# Mutations in a minibinder against the sulfurtransferase SufU

The target is the zinc-dependent sulfurtransferase SufU from the Terrabacteria group.

Target sequence: MPTLTNQMMREIIVDHYTYPRNKREPNGSNYEKIHMHSDNCIDDIDVYVLKEDGIIKDACFTGIGCTISTASTDILCELVKGKKIKEADEILANYDAMIHEAPFDENVLDEAVVFMNTSKQAARIRCAMLGCTAIGELIKK

Starting binder: QTLVERLAIKSFIYMAERLERETGEKTALEAIGGNEDALIQFVLDKGFVTDPNQRAANYKLFLKELRRRQ

This is the structural model for those sequences.
């Protein structure tokens, strides 16, 4: 059966890094915001989530990040938009499982599955988890 | 359509969009519009080639053929 090649996964990552759909200022008020950074990394982003009636109406981010942190945050923002809080929790839990080499449902992750091999480099785990952690904190509020 | 097939198709679309932006060539997206079955067949036939240069070459031939049909 066909499998995704590393080149196909990189093309999806590079596209979300170069042409992010959700790297923009929030459109309006009432967004919850969290700042994410690391003392020893270039990652310095703000993540925003707008929740209304238990639905994630919008998710976006601003700032500076590496290829992995920018692309993963962009993809996760895209995936949680329009979802109920419980659905978003399932997406984030499966992403967390994938990054930490635990069992996960690839169909829940869609484009985010392209990060399946980032766990092989410990330094990339932090970059890959930045957006997931941010969105997870914001949907709890 | 499987997740792998769907993501393979997305990877080719993203490559076409990037090539259009970088080169200014007539958009490959016009050639793909309304030709979803042809794109799916191309991905199944040629899209899983691992050599990136051969993959790009196969894609350019596919876009040329779609434009010829229009």
């Amino acid at each position: 059966m066909p499998t995704l090649t590393n080149q196909m996964m990189r093309e999806i990552i590079v596209d979300h890094y170069t042409y992010p759909r959700n790297k923009r200022e929030p459109n309006g008020s009432n967004y919850e915001k969290i700042h994410m950074h690391s003392d020893n990394c270039i990652d310095d982003i703000d993540v925003y989530v707008l929740k209304e009636d238990g639905i994630i109406k919008d998710a976006c981010f601003t700032g500076i990040g590496c290829t992995i942190s920018t692309a993963s945050t962009d993809i996760l923002c895209e995936l949680v938009k329009g979802k109920k809080i419980k659905e978003a929790d399932e997406i984030l839990a499966n992403y967390d499982a994938m990054i930490h080499e635990a069992p996960f449902d690839e169909n829940v992750l869609d484009e985010a599955v392209v990060f399946m091999n980032t766990s092989k480099q410990a330094a990339r785990i932090r970059c890959a988890m930045l957006g997931c952690t941010a969105i997870g904190e914001l949907i709890k509020k | 359509q499987t997740l792998v097939e769907r993501l393979a198709i997305k990877s080719f679309i993203y490559m076409a969009e990037r090539l259009e932006r970088e080169t200014g060539e007539k958009t490959a997206l016009e050639a793909i519009g309304g030709n979803e079955d042809a794109l799916i067949q191309f991905v199944l036939d040629k899209g899983f080639v691992t050599d990136p240069n051969q993959r790009a070459a196969n894609y350019k031939l596919f876009l040329k053929e779609l434009r010829r049909r229009q």

All structures and binding effects described here are predicted by computation, and none has been measured experimentally.

## Helix 1 of the binder

The first variant changes leucine 3 to phenylalanine and arginine 6 to lysine. In the starting binder, which is the initial template, Leu3 rests against target Glu106, Asp110 and Val113, and Arg6 forms a salt bridge with that same Asp110. The pair is computed to be unfavorable. No reliable binding arrangement emerges, so a poor fit of the ring or the shorter reach of lysine remains conjecture.

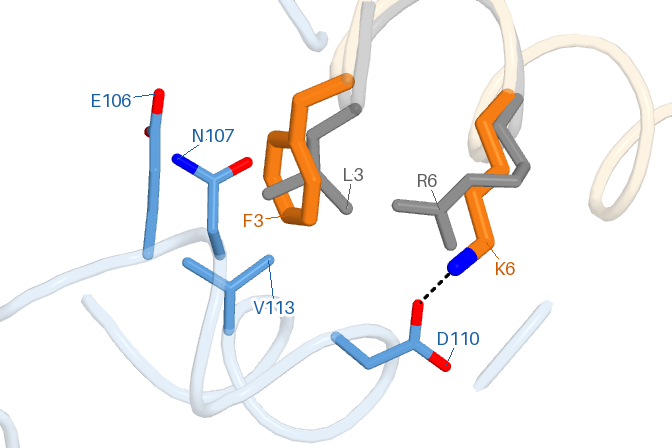
Leucine 3 to phenylalanine and arginine 6 to lysine near target Glu106, Asp110 and Val113, with old side chains gray, new ones orange and target residues blue. Each close-up shows one of several predicted models, with close polar atoms joined by dashes; a bond that most other predictions lack is treated as absent in the text.

The next variant converts leucine 7 to alanine and phenylalanine 12 to histidine. Leu7 touches target Leu4, Ile12 and Glu111, whereas Phe12 has no stable partner on the target. A large loss is predicted, and the binder cannot be placed with confidence. Alanine may leave a hydrophobic gap, while histidine could disturb the binder's own fold.

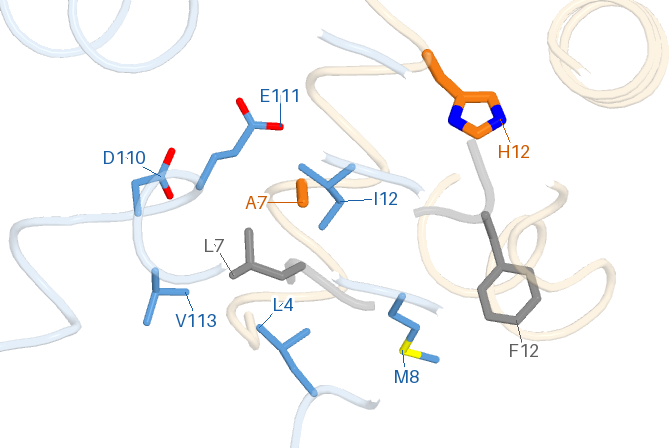
Leucine 7 to alanine and phenylalanine 12 to histidine, with target Leu4, Ile12 and Glu111.

Serine 11 to phenylalanine is paired with threonine 27 to asparagine. Ser11 lies against target Met8 and Ile12, and the loop residue Thr27 makes no lasting contact. This variant far outperforms the template in silico and replaces it. The binder shifts, setting Phe11 against target Ile12 and Asp15 and bringing Val4 and Leu7 to target Met8. Leu7 leaves target Leu4 and Ile12, and Arg6 trades its salt bridge for a hydrogen bond to target Asn107. The ring plausibly buries more nonpolar surface than serine can, though Asn27, also without contacts, may contribute indirectly.

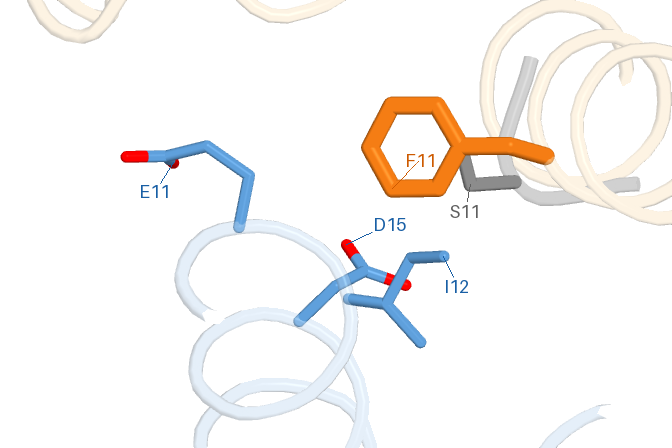
Serine 11 to phenylalanine beside target Glu11, Ile12 and Asp15, with the old binder superposed on the new pose.

On this template, tyrosine 14 to histidine accompanies glutamate 22 to phenylalanine. Tyr14 leans on target Arg21, and Glu22 has no steady partner. The mutations are expected to reduce affinity sharply. His14 hydrogen-bonds to target Asp15, Arg21 and the Tyr19 backbone, Phe22 stays unengaged, and Leu7 moves from target Met8 to Ile12. These contacts do not explain the loss, although new hydrogen bonds need not repay the cost of stripping water from polar groups.

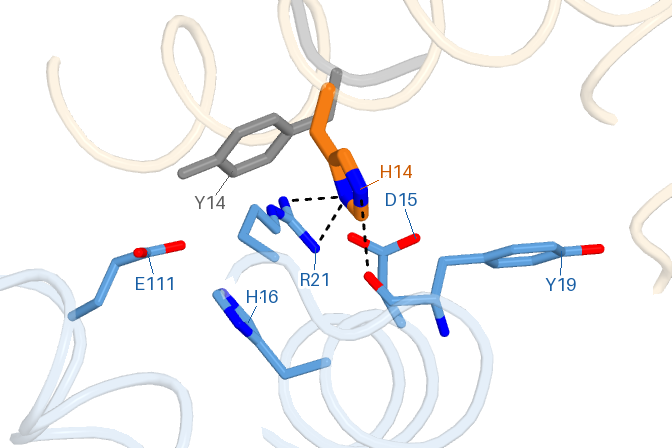
Tyrosine 14 to histidine among target Asp15, Tyr19 and Arg21.

Another variant takes arginine 6 to serine and phenylalanine 11 to tryptophan, altering the hydrogen bond to target Asn107 and the ring against target Ile12 and Asp15. It is computed to be strongly unfavorable and yields no dependable complex. Serine may be too short to reach a partner, or tryptophan too bulky.

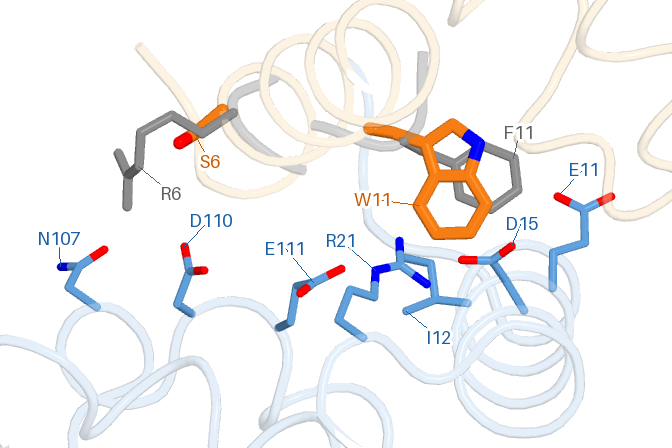
Arginine 6 to serine and phenylalanine 11 to tryptophan, with target Ile12, Asp15 and Asn107.

## Helices 2 to 4 and the target's N-terminal region

Valine 49 to isoleucine is combined with arginine 55 to lysine. Val49 only grazes target Gln7, while Arg55 forms a salt bridge with target Glu11. The result is a large predicted loss. The binding geometry becomes uncertain, which leaves no clear explanation for the effect of two such conservative mutations.

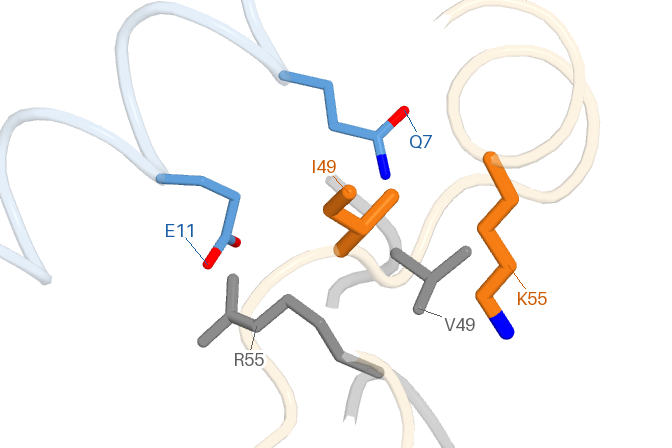
Valine 49 to isoleucine and arginine 55 to lysine near target Gln7 and Glu11, with the variant superposed on the template's pose.

The following variant changes leucine 44 to lysine and phenylalanine 48 to glutamate. Leu44 contacts target Pro2. Phe48 covers target Met8, Glu11 and Ile12, and its backbone hydrogen-bonds to target Gln7. In silico, the variant underperforms by a wide margin. The binder repositions, leaving Lys44 brushing target Gln7 and Glu48 disengaged. Arg6 regains target Asp110 and Phe11 reaches target Met8 and Glu11, but Val4 and Leu7 lose that methionine. Charged side chains probably substitute poorly on this largely nonpolar surface.

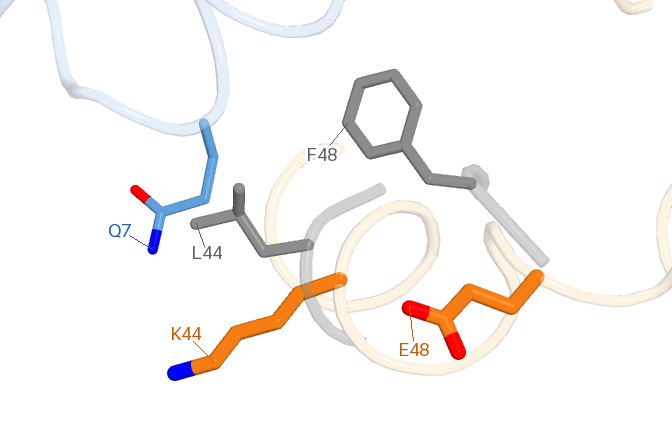
Leucine 44 to lysine and phenylalanine 48 to glutamate near target Gln7, with the old binder superposed on the new pose.

Isoleucine 32 to lysine and asparagine 58 to phenylalanine alter helices 2 and 4, at positions with no persistent target contact. Together they are expected to enhance affinity, and this variant becomes the template. Lys32 remains unengaged, but in a shifted pose Phe58 nestles against target Pro2, Thr3 and Met8. Arg6 switches from target Asn107 back to Asp110, Leu7 recovers target Leu4, and Phe11 gains target Met8 as Val4 loses it. A new hydrophobic anchor at position 58 is the likely reason, although neither mutation is tested alone.

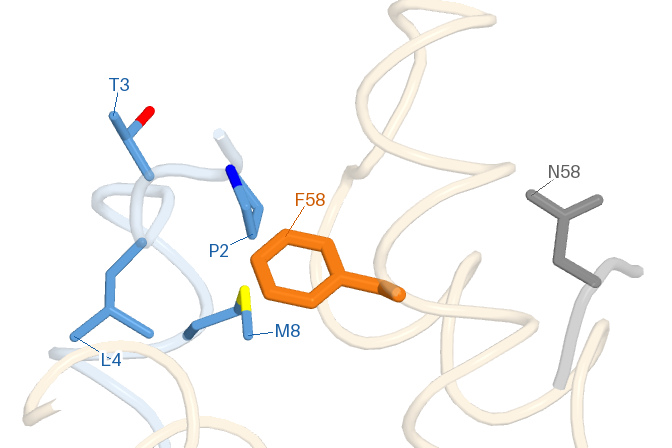
Asparagine 58 to phenylalanine against target Pro2, Thr3 and Met8, with the old binder superposed on the new pose.

## Contacts along the target's N-terminus and adjoining helix

Tyrosine 14 to tryptophan comes with phenylalanine 48 to leucine. Tyr14 now contacts target Ile12 and Asp15 and hydrogen-bonds to target Arg21 and Glu111, while Phe48 rests on target Gln7. This combination is computed to be highly unfavorable. It produces no trustworthy pose; perhaps tryptophan cannot reproduce tyrosine's hydrogen bonds, or leucine fills its site less well.

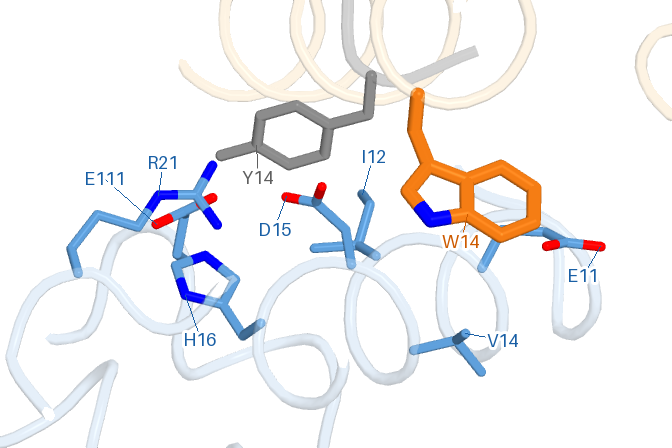
Tyrosine 14 to tryptophan, with target Ile12, Asp15, Arg21 and Glu111.

Next are methionine 15 to isoleucine and glycine 47 to alanine. Met15 lies along target Glu11, and the Gly47 backbone hydrogen-bonds to target Thr5. Affinity is expected to fall steeply. Ile15 scarcely reaches target Glu11, whereas Ala47 keeps the bond and adds contact with target Met8. The branched isoleucine may lack the necessary reach, or the added methyl group may strain the end of helix 3.

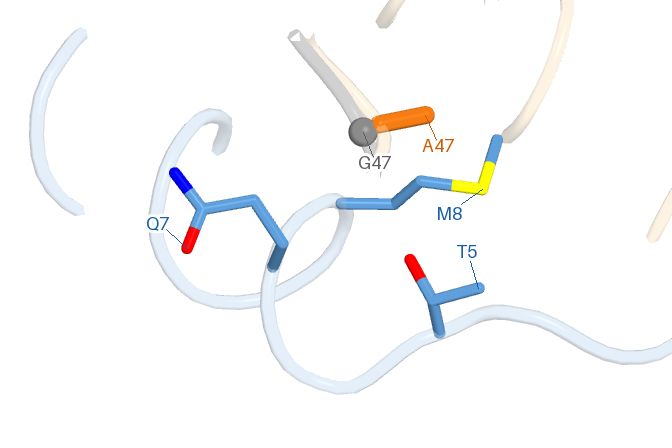
Glycine 47 to alanine near target Thr5, Gln7 and Met8.

Glycine 47 to alanine recurs alongside valine 4 to glutamate. In the template, Gly47 bonds to target Thr5 and Val4 sits against target Pro2, Thr3 and Leu4. This variant substantially underperforms in silico. Glu4 retains only target Leu4, Ala47 touches target Met8 but loses the hydrogen bond, and Phe58 parts from target Thr3. A carboxylate probably suits this uncharged patch poorly, though alanine may share responsibility.

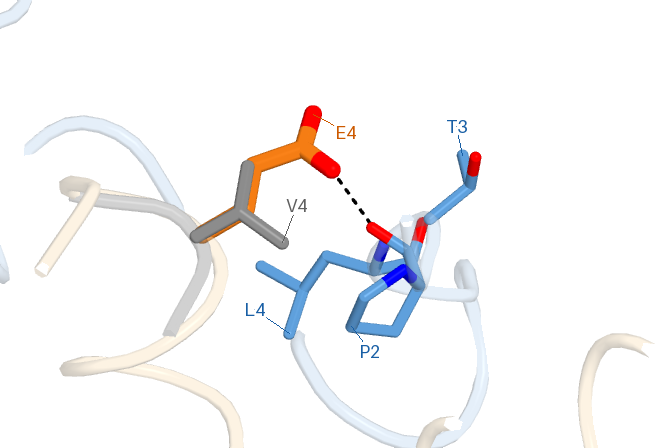
Valine 4 to glutamate beside target Pro2, Thr3 and Leu4.

Phenylalanine 11 to tryptophan is then joined by glycine 47 to glutamine. Phe11 spans target Met8, Glu11 and Ile12, and Gly47 holds its bond to target Thr5. A large predicted loss follows. Trp11 keeps the same partners, Gln47 bonds to target Gln7 instead, and Gln54 gains a bond to the target Met1 backbone. Val4, Phe48 and Phe58 lose target Leu4, Gln7 and Thr3, respectively, suggesting that added bulk loosens the surrounding fit.

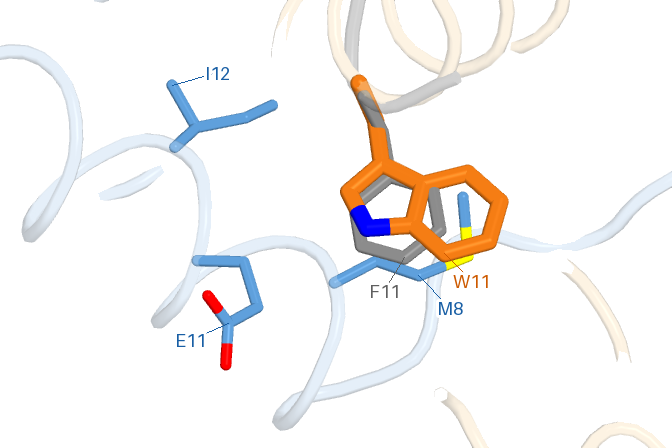
Phenylalanine 11 to tryptophan against target Met8, Glu11 and Ile12.

Arginine 21 to glutamine and phenylalanine 48 to tyrosine replace binder residues that contact target Tyr19 and Gln7, respectively. The pair is computed to be very unfavorable. Gln21 hydrogen-bonds to target Tyr19, Tyr48 stays on target Gln7, and Gln54 bonds to the target Met1 backbone, while Phe58 loses target Thr3. Such modest rearrangements do not readily account for the size of the effect.

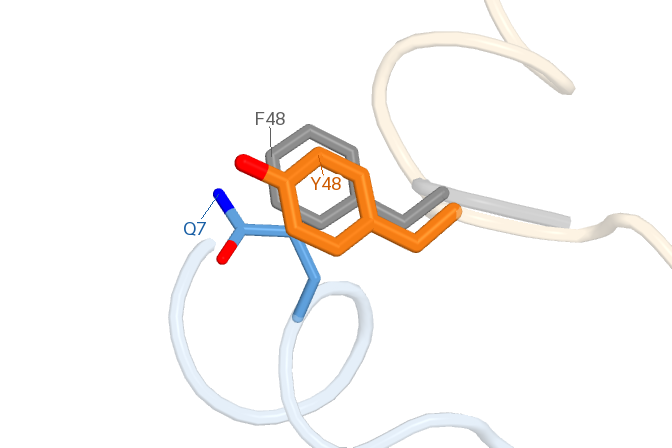
Phenylalanine 48 to tyrosine beside target Gln7.

## Helix 1 and the acidic surface around target Glu111

A further variant changes leucine 7 to arginine and lysine 10 to glutamine. Leu7 lies between target Leu4 and Glu111, and Lys10 forms a salt bridge with that glutamate. These mutations are expected to reduce affinity greatly, and no well-defined complex results. Glutamine cannot maintain the ion pair, and arginine, like alanine earlier, may fail to supply leucine's hydrophobic fit.

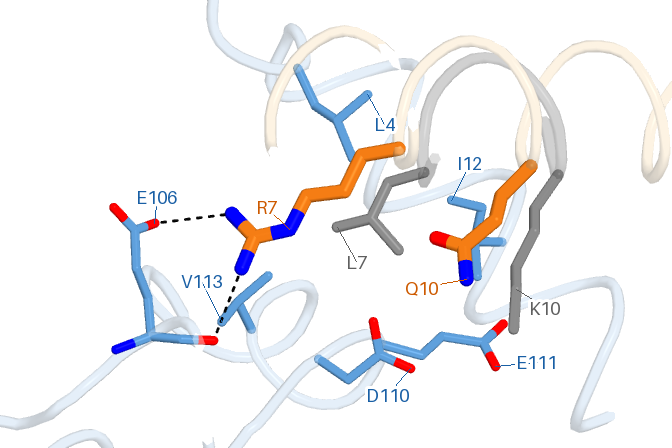
Leucine 7 to arginine and lysine 10 to glutamine, with target Leu4, Asp110 and Glu111.

Leucine 3 to lysine is tested with tyrosine 14 to asparagine. Leu3 contacts target Glu106, Asp110 and Val113, while Tyr14 touches target Ile12 and Asp15 and bonds to target Arg21 and Glu111. The predicted loss is large. Lys3 gains a salt bridge to target Glu106 but gives up Val113, and Asn14 keeps only target Asp15. Lys10 also approaches the like-charged target Arg21. The new ion pair apparently cannot offset the lost packing and hydrogen bonds.

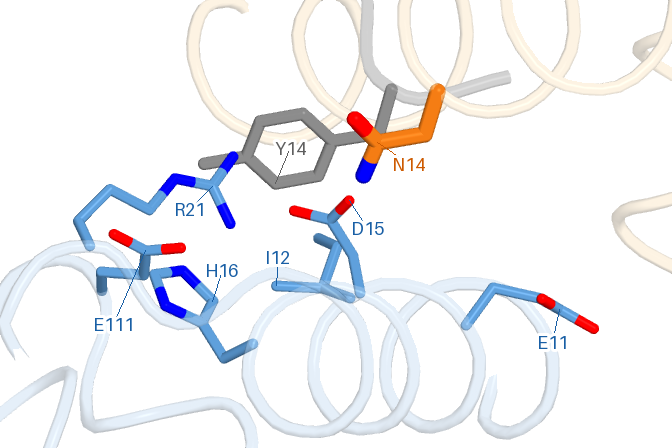
Tyrosine 14 to asparagine, with target Asp15, Arg21 and Glu111.

Alanine 8 to lysine is paired with tyrosine 14 to phenylalanine. Ala8 lightly touches target Leu4 and Met8, and Tyr14 supplies its bonds to target Arg21 and Glu111. The variant underperforms severely in silico. Phe14 rests on target Glu11 and Asp15 without those bonds, and Lys8 bonds to the target Pro2 backbone. Val4 loses target Pro2 and Leu4, and Phe11 loses target Ile12. Both the missing hydroxyl and crowding by lysine are plausible causes.

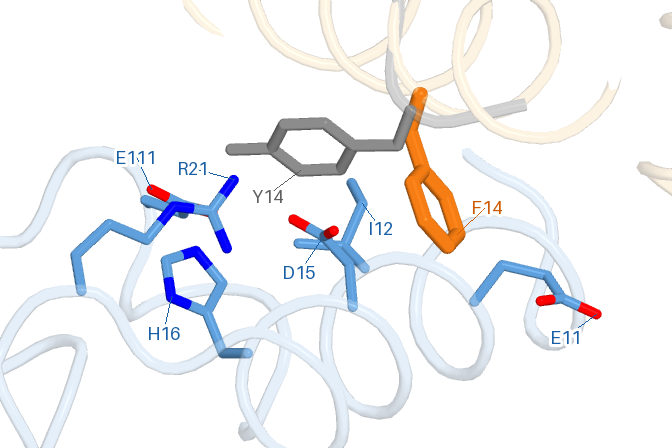
Tyrosine 14 to phenylalanine, with target Glu11, Asp15, Arg21 and Glu111.

## The resulting interface

The best design carries serine 11 to phenylalanine, threonine 27 to asparagine, isoleucine 32 to lysine and asparagine 58 to phenylalanine. It far outperforms the starting binder in silico, and its interface is predicted with confidence.

Final binder: QTLVERLAIKFFIYMAERLERETGEKNALEAKGGNEDALIQFVLDKGFVTDPNQRAAFYKLFLKELRRRQ

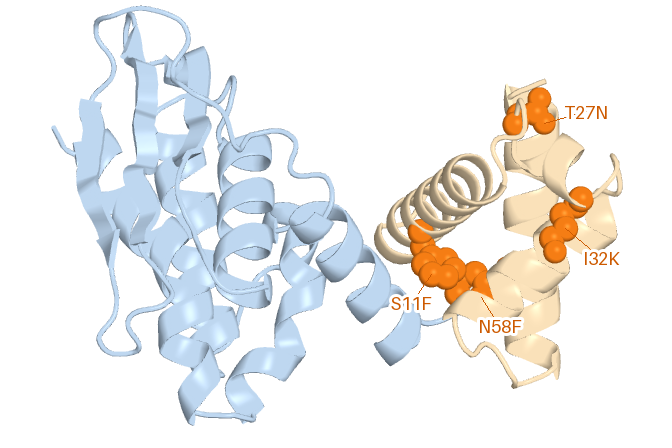
The final complex, with the target pale blue, the binder pale orange and side chains that differ from the start shown as orange spheres.

The predictions favor hydrophobic coverage of the target's N-terminus and adjoining helix: Phe11 over target Met8 and Ile12, Phe58 against target Pro2 and Met8, and Val4 and Leu7 beside target Leu4. Binder Leu3, Met15 and Phe48 extend this packing to target Val113, Glu11 and Gln7, respectively. Around it, the modelled interface uses basic residues, with Arg6, Lys10 and Arg18 paired to target Asp110, Glu111 and Glu11. Position 14 appears to need tyrosine, whose ring packs while its hydroxyl can bond to target Arg21 and Glu111, and position 47 appears best left as glycine.

The predictions argue against charges at binder positions 3, 4, 7, 8 and 48, tryptophan at 11 or 14, and any side chain at 47. Because every variant carries two mutations, these preferences for individual positions remain inferences.